A tryptophan on one of the target's helices, with a phenylalanine next door, was the landmark of this site. The target was the very short patch repair endonuclease from Bacilli, possibly just one domain of it, and the binder was a helical miniprotein of 72 residues.

Target sequence: MADRITKEQRRKNMAAIRSVSKLETQFSKALWKKGIRYRRNVRKLFGSPDISIEKYKVVIFIDSCFWHKCPLHFTRPKSNQEFWDKKISRNVERDKEVTNYYEENDWNIIRFWEHEVRKDFEATVSKAVEFINNARIQKSNNRPFNKG

Starting binder: MTEEEKKYKKVMAKLKKLLEELDDNSSRRYEQALMAGAYYYLNGEYEMAKAKLKEAMSKGNKEAVKPILKLI

Folding the sequences together gives this model.
């Protein structure tokens, strides 16, 4: 019983790990084609956001369903469970700390699950563009030197 | 213990040590690539493991990862 279920679960886990970097690159290219200019993987920013626009205080994360414990797609690894449980739990805790940090510092933060980007790529790109444009409008309205 | 089993244990020990050295200052992309490489290797997906470890090298800690790649 356990071996058959575990084998199928291992196959799902392997599929869930694949192509996150490729998906992130495709997402970034789609934003660039729409005129969005950004930085990728800026290490000085807390949590190393996948995409950032410091001018508008925007950070975007694309979260792997497997490594960040997606409610829909996460399955517990079969072997070395204590080791992987600890690593995955650390990721979940760090995600919360990172989100709280950006929210407390008035950054515009948005997170997409990997499965959302895969299922509806154009919709998630459009959501990101709208999110960025709203941040640009928000900053334009709050510029202290333009109150004249 | 077979030569293949000895190699497997040696590679997994080195990967586990690198994973244990991760901290909050580690690059997110390095960490994810290293974790994926170790997970693929543990599950016998050696070509995918190599690909992920090469990705990890490009993201950081090249000196620690390169010897592991030579073993695989």

All structures and outcomes here were computed, so any effect on binding is an inference and not a measurement. Each step made substitutions in the best binder so far, the template, and was judged against it.

## Step 1: Leu19

Aspartate in place of Leu19, in the first helix, left the ranking about the same. The leucine had rested against the target's Phe83 and made a backbone hydrogen bond to its Lys87. Aspartate formed a salt bridge with that lysine instead, apparently an even trade. The template kept leucine.

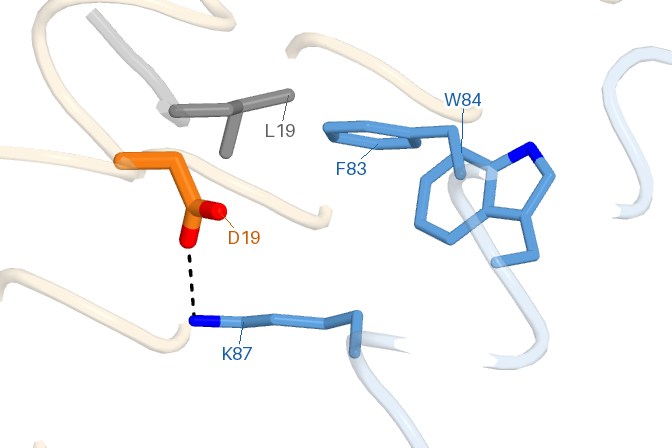
Aspartate in place of Leu19 near Phe83, Trp84 and Lys87, with the old side chain gray, the new one orange and target residues blue. Dashes in these pictures mark polar contacts in a single prediction; some don't hold up in repeat predictions, and the text doesn't count them.

## Step 2: Met35 and Asn43

With isoleucine in place of Met35 and proline in place of Asn43, both in the second helix, the design ranked worse. Methionine had lain against the target's Trp67, while asparagine only grazed its Arg10 and Met14. No reliable binding arrangement emerged. Proline can disrupt a helix and isoleucine lacks methionine's reach, so either could have been responsible.

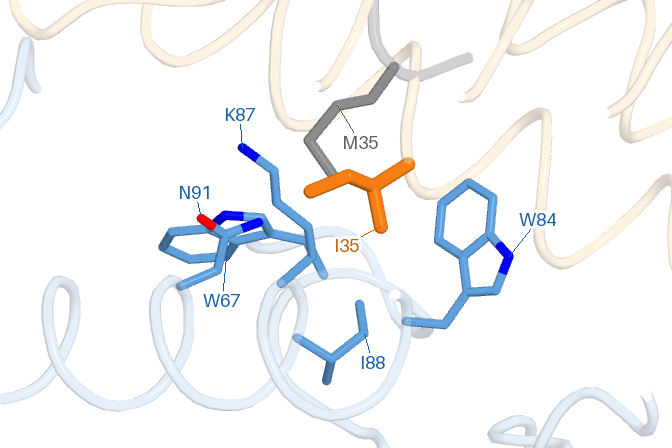
Isoleucine in place of Met35, with the target's Trp67, Trp84 and Lys87.

## Step 3: Asp24 and Asn43

Valine in place of Asp24, together with isoleucine in place of Asn43, ranked far better and became the template. In the loop between the first two helices, aspartate had formed salt bridges with the target's Arg90 and Arg94. Valine nestled against its Phe46 and Arg94 instead. Isoleucine reached the target's Ile5 and made a backbone hydrogen bond to its Arg10. Added nonpolar contact probably helped, though this step could not divide the credit.

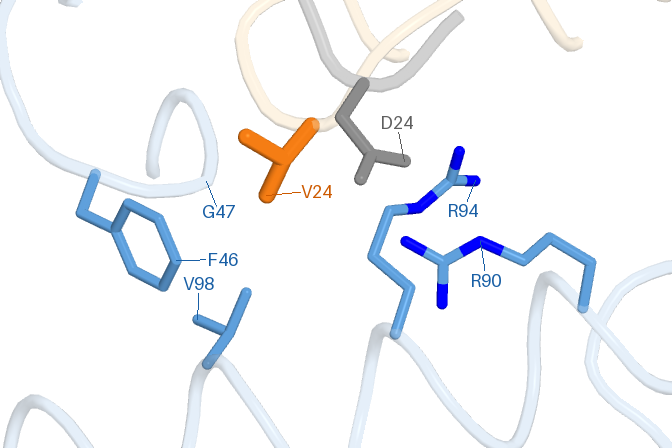
Valine in place of Asp24, with the target's Phe46, Arg90 and Arg94.

## Step 4: Arg28 and Arg29

Lysines in place of Arg28 and Arg29, early in the second helix, ranked far worse. Arg28 had paired with the target's Asp50 and Asp63, and Arg29 with its Glu24 and Asp50. Both had hydrogen-bonded to the backbone of its Ile62. The variant could not be placed with confidence. Lysine keeps the charge but lacks arginine's broad, flat hydrogen-bonding tip, which may have mattered at either position.

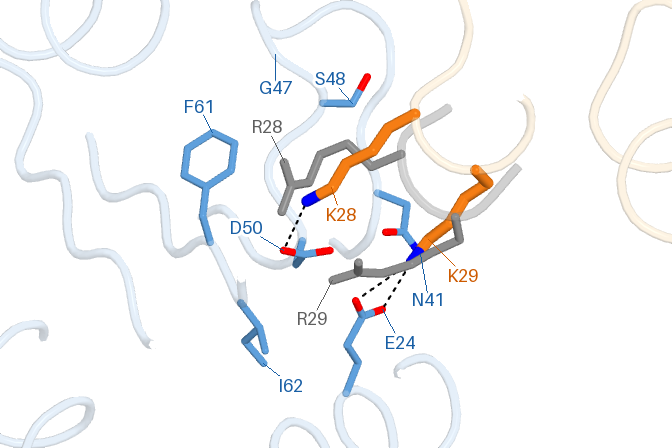
Lysines in place of Arg28 and Arg29, with the target's Glu24, Asp50 and Ile62.

## Step 5: Leu19

The ranking hardly moved with phenylalanine in place of Leu19. Leucine had been touching the target's Phe83 and Trp84, and the ring touched its Phe83 and Lys87. The position seemed to have room for different side chains, and leucine stayed.

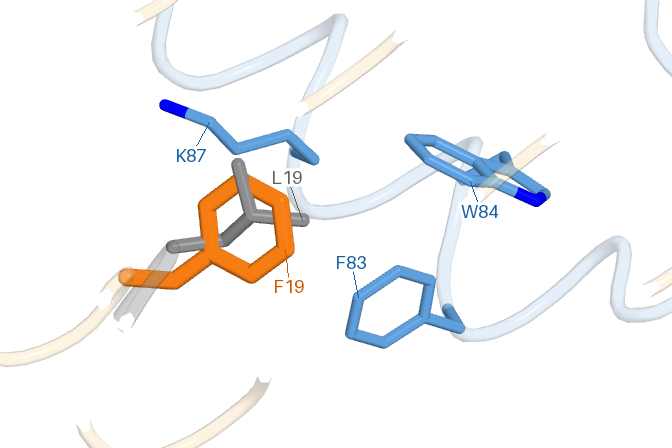
Phenylalanine in place of Leu19, with the target's Phe83, Trp84 and Lys87.

## Step 6: Tyr8 and Leu19

Lysine in place of Tyr8 and glutamate in place of Leu19 gave a design that ranked far worse. Tyrosine, in the first helix, had leaned on the target's Met1 and Ala2, and leucine on its Phe83 and Trp84. No dependable complex was predicted. Since aspartate had been tolerated at position 19, negative charge there was an unconvincing explanation by itself.

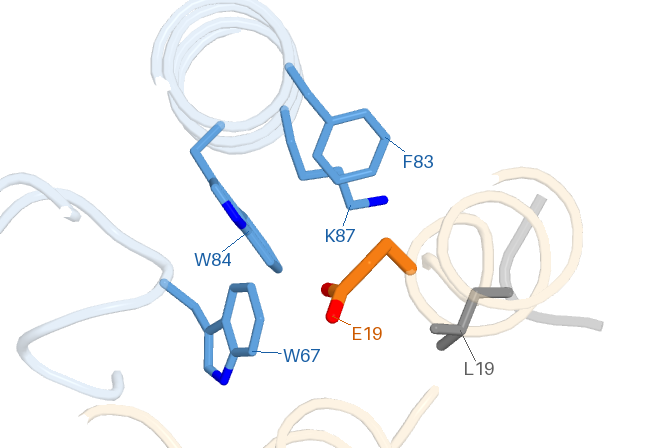
Glutamate in place of Leu19, with the target's Phe83, Trp84 and Lys87.

## Step 7: Glu5 and Asn25

Tyrosine in place of Glu5, with threonine in place of Asn25, ranked worse. Position 5, in the first helix, only brushed the target's Met1 either way. In the loop, threonine kept a backbone hydrogen bond to the target's Arg43 but lost asparagine's bonds to its Gly47 and Ser48. That loss was the likelier cause, though it was not tested alone.

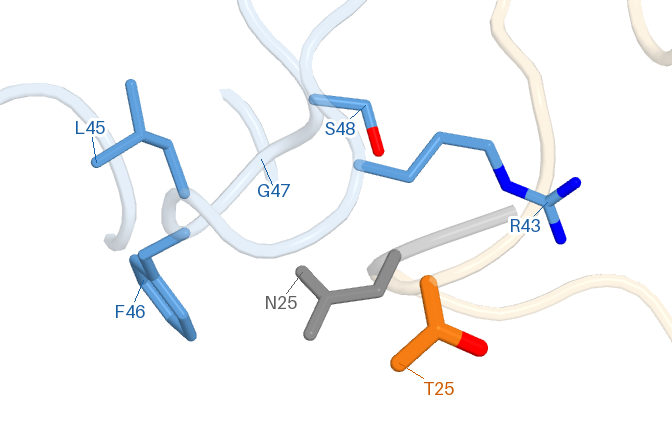
Threonine in place of Asn25, with the target's Arg43, Gly47 and Ser48.

## Step 8: Met35 and Ala36

The design ranked far worse with arginine in place of Met35 and serine in place of Ala36, both in the second helix. Methionine had fitted among the target's Trp67, Trp84 and Lys87, while alanine had little contact. The modelled placement became unreliable. A positive charge beside that lysine may have been unwelcome, but serine's share was unknown.

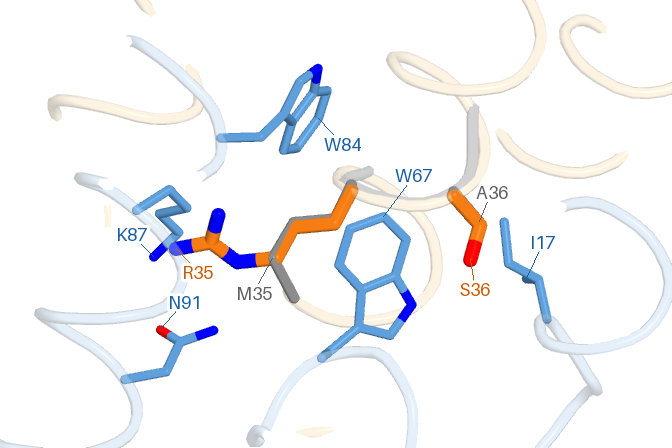
Arginine in place of Met35 and serine in place of Ala36, laid onto the earlier design's pose near the target's Trp67, Trp84 and Lys87.

## Step 9: Ala38

Leucine in place of Ala38, in the second helix, ranked better and was carried forward. Alanine had touched only the target's Trp84, whereas leucine also reached its Phe83. Covering more aromatic surface may have helped, although contacts shifted elsewhere too.

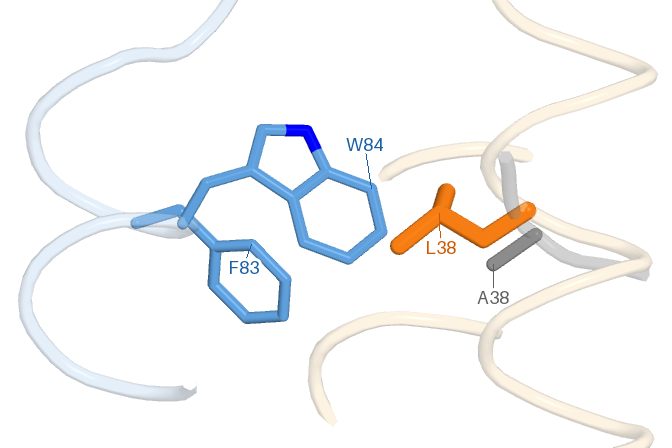
Leucine in place of Ala38, with the target's Phe83 and Trp84.

## Step 10: Tyr8

Phenylalanine in place of Tyr8 ranked level with the template, which kept tyrosine. The old ring had lain against the target's Met1, and the new one met its Ala2 as well. The hydroxyl appeared dispensable.

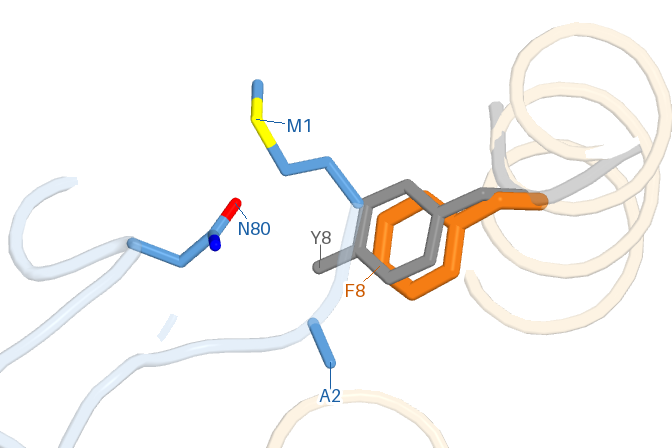
Phenylalanine in place of Tyr8, with the target's Met1 and Ala2.

## Step 11: Ser26

Valine in place of the loop's Ser26 ranked worse. Both residues merely skimmed the target's Arg43 and Ser48, so their contacts offered no explanation. Elsewhere, the binder's Tyr39 lost touch with the target's Trp67.

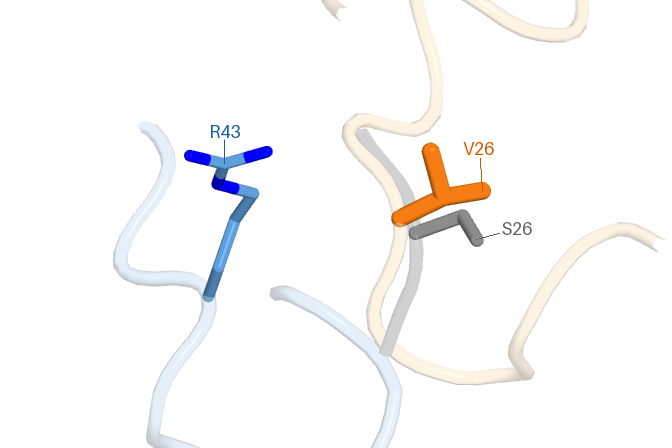
Valine in place of Ser26, with the target's Arg43.

## Step 12: Asn25 and Arg28

Glutamine in place of Asn25 and lysine in place of Arg28 together ranked far worse. The longer glutamine lost the hydrogen bond to the backbone of the target's Gly47. Lysine still bonded to the target's Asp50 and Ile62, but let go of its Asp63 and Phe61. Similar chemistry with different geometry seemed insufficient, at one position or both.

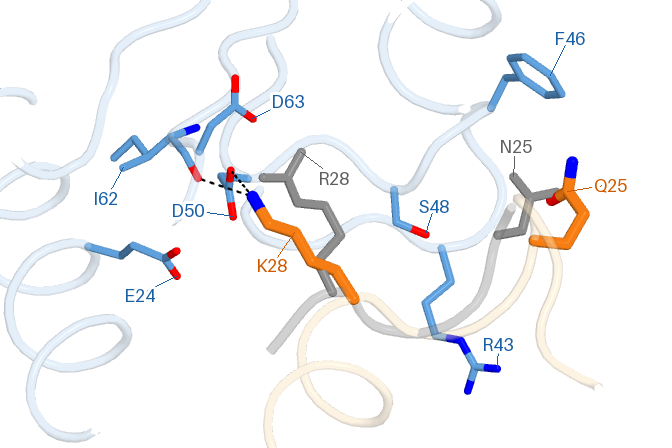
Glutamine in place of Asn25 and lysine in place of Arg28, with the target's Phe46, Asp50, Ile62 and Asp63.

## Step 13: Lys52

With tyrosine in place of Lys52, in the third helix, the design ranked far worse. Lysine had scarcely reached the target's Ser19. Tyrosine pressed against it and hydrogen-bonded to the backbone of the target's Val20, but the binder sat differently, perhaps displaced by the bulky ring.

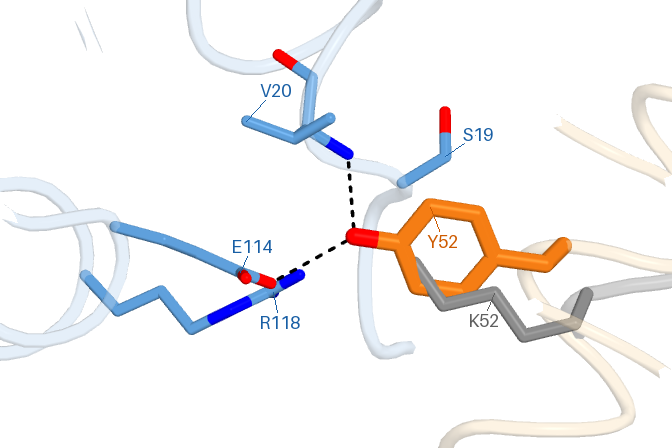
Tyrosine in place of Lys52 near the target's Ser19 and Val20, with the old binder laid onto the new pose.

## Step 14: Val24

Aspartate in place of Val24, a reversal, ranked far worse. Salt bridges to the target's Arg90 and Arg94 returned, but contact with its Phe46 vanished and the new charge sat near its Glu97. The binder's neighboring Asn25 also lost its bond to the target's Gly47. This lone substitution showed that valine mattered in its own right, probably by seating the loop against nonpolar surface.

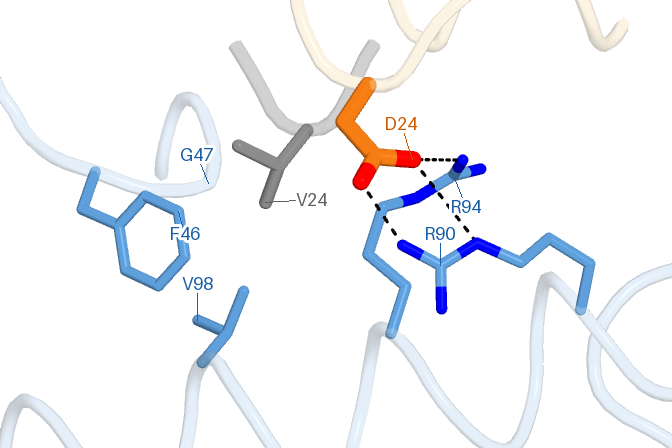
Aspartate in place of Val24, with the target's Phe46, Gly47, Arg90 and Arg94.

## Step 15: Arg28

Aspartate in place of Arg28 ranked worse. Arginine's network with the target's Asp50, Phe61, Ile62 and Asp63 gave way to no lasting contact, and the binder took up another position. A short, negative side chain was presumably a poor match for that acidic patch.

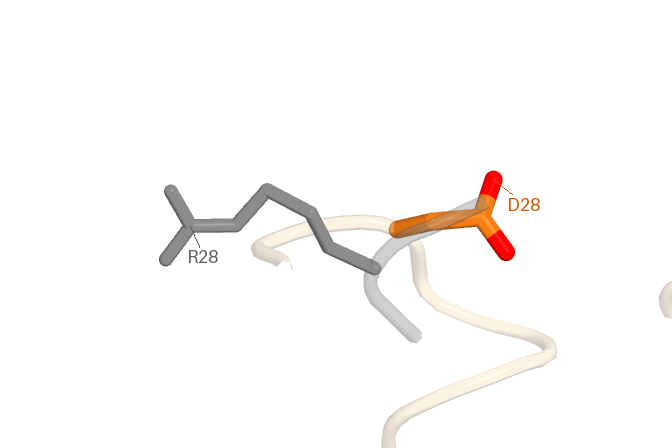
Aspartate in place of Arg28, with the old binder laid onto the new pose and no target residue near enough to draw.

## Step 16: Ala36

Valine in place of Ala36 made little difference to the ranking. It settled against the target's Trp67, which alanine had only grazed, while the binder's Arg29 lost contact with the target's Val20. The extra bulk seemed to fit without helping, so alanine stayed.

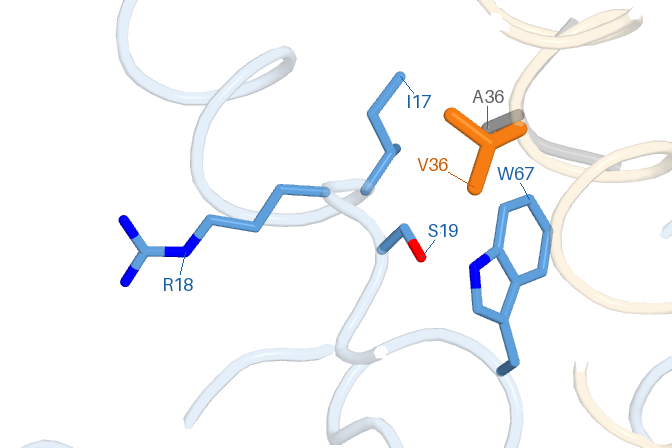
Valine in place of Ala36, with the target's Ile17 and Trp67.

## Step 17: Met12

Lysine in place of Met12, in the first helix, ranked better and entered the template. Neither side chain did more than brush the target's Asn80. The binder's Leu42 regained the target's Trp84, but other contacts were lost, leaving the gain unexplained.

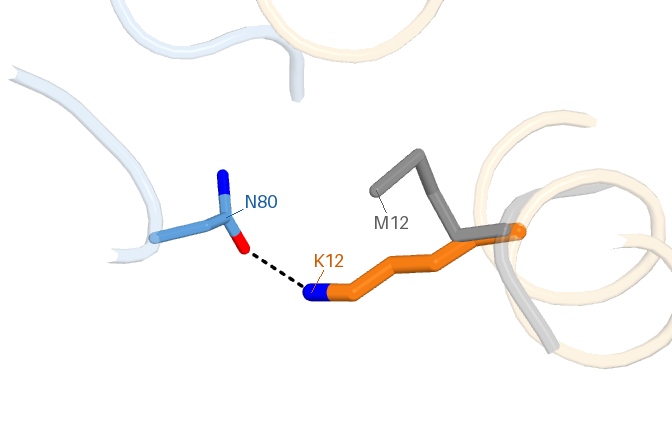
Lysine in place of Met12, with the target's Asn80.

## Step 18: Leu38

Alanine in place of Leu38 ranked about the same, and leucine was retained. Alanine kept the target's Trp84 and gave up its Phe83, which the binder's Leu19 picked up. That compensation may explain why leucine's earlier advantage did not show in this template.

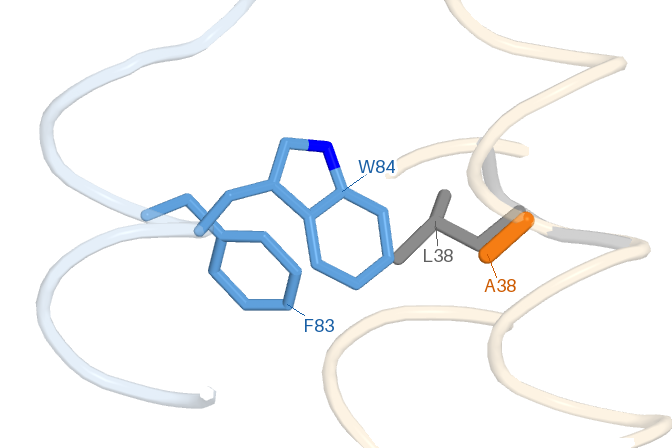
Alanine in place of Leu38, with the target's Phe83 and Trp84.

## The design and the site

The best design came from step 17 and carried Lys12, Val24, Leu38 and Ile43. It ranked far better than the start, with a confidently predicted interface.

Final binder: MTEEEKKYKKVKAKLKKLLEELDVNSSRRYEQALMAGLYYYLIGEYEMAKAKLKEAMSKGNKEAVKPILKLI

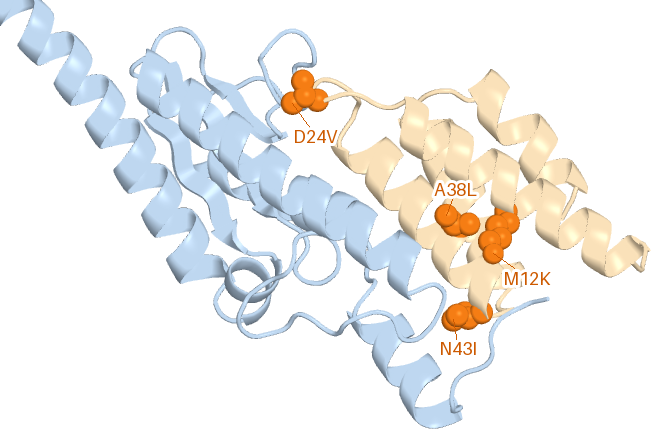
The final complex, with the target pale blue, the binder pale orange and side chains that differ from the start as orange spheres.

The predictions favored a binder with a compact nonpolar residue at position 24, against the target's Phe46, and arginine at 28, facing its Asp50 and Asp63. The evidence for the binder's Asn25, Arg29 and Met35 came only from paired substitutions. It pointed to a short amide for the target's Gly47 backbone, another arginine for its Glu24 and Asp50, and a flexible nonpolar chain by its Trp67 and Trp84.

The binder's Leu38, Tyr39 and Leu42 also covered the target's Trp84, though leucine's benefit at 38 depended on context. Binder positions 8, 19 and 36 tolerated the single substitutions tried. The predictions disfavored aspartate at 24 or 28, valine at 26 and tyrosine at 52. Above all, they favored keeping the loop against the target's Phe46, even at the cost of salt bridges.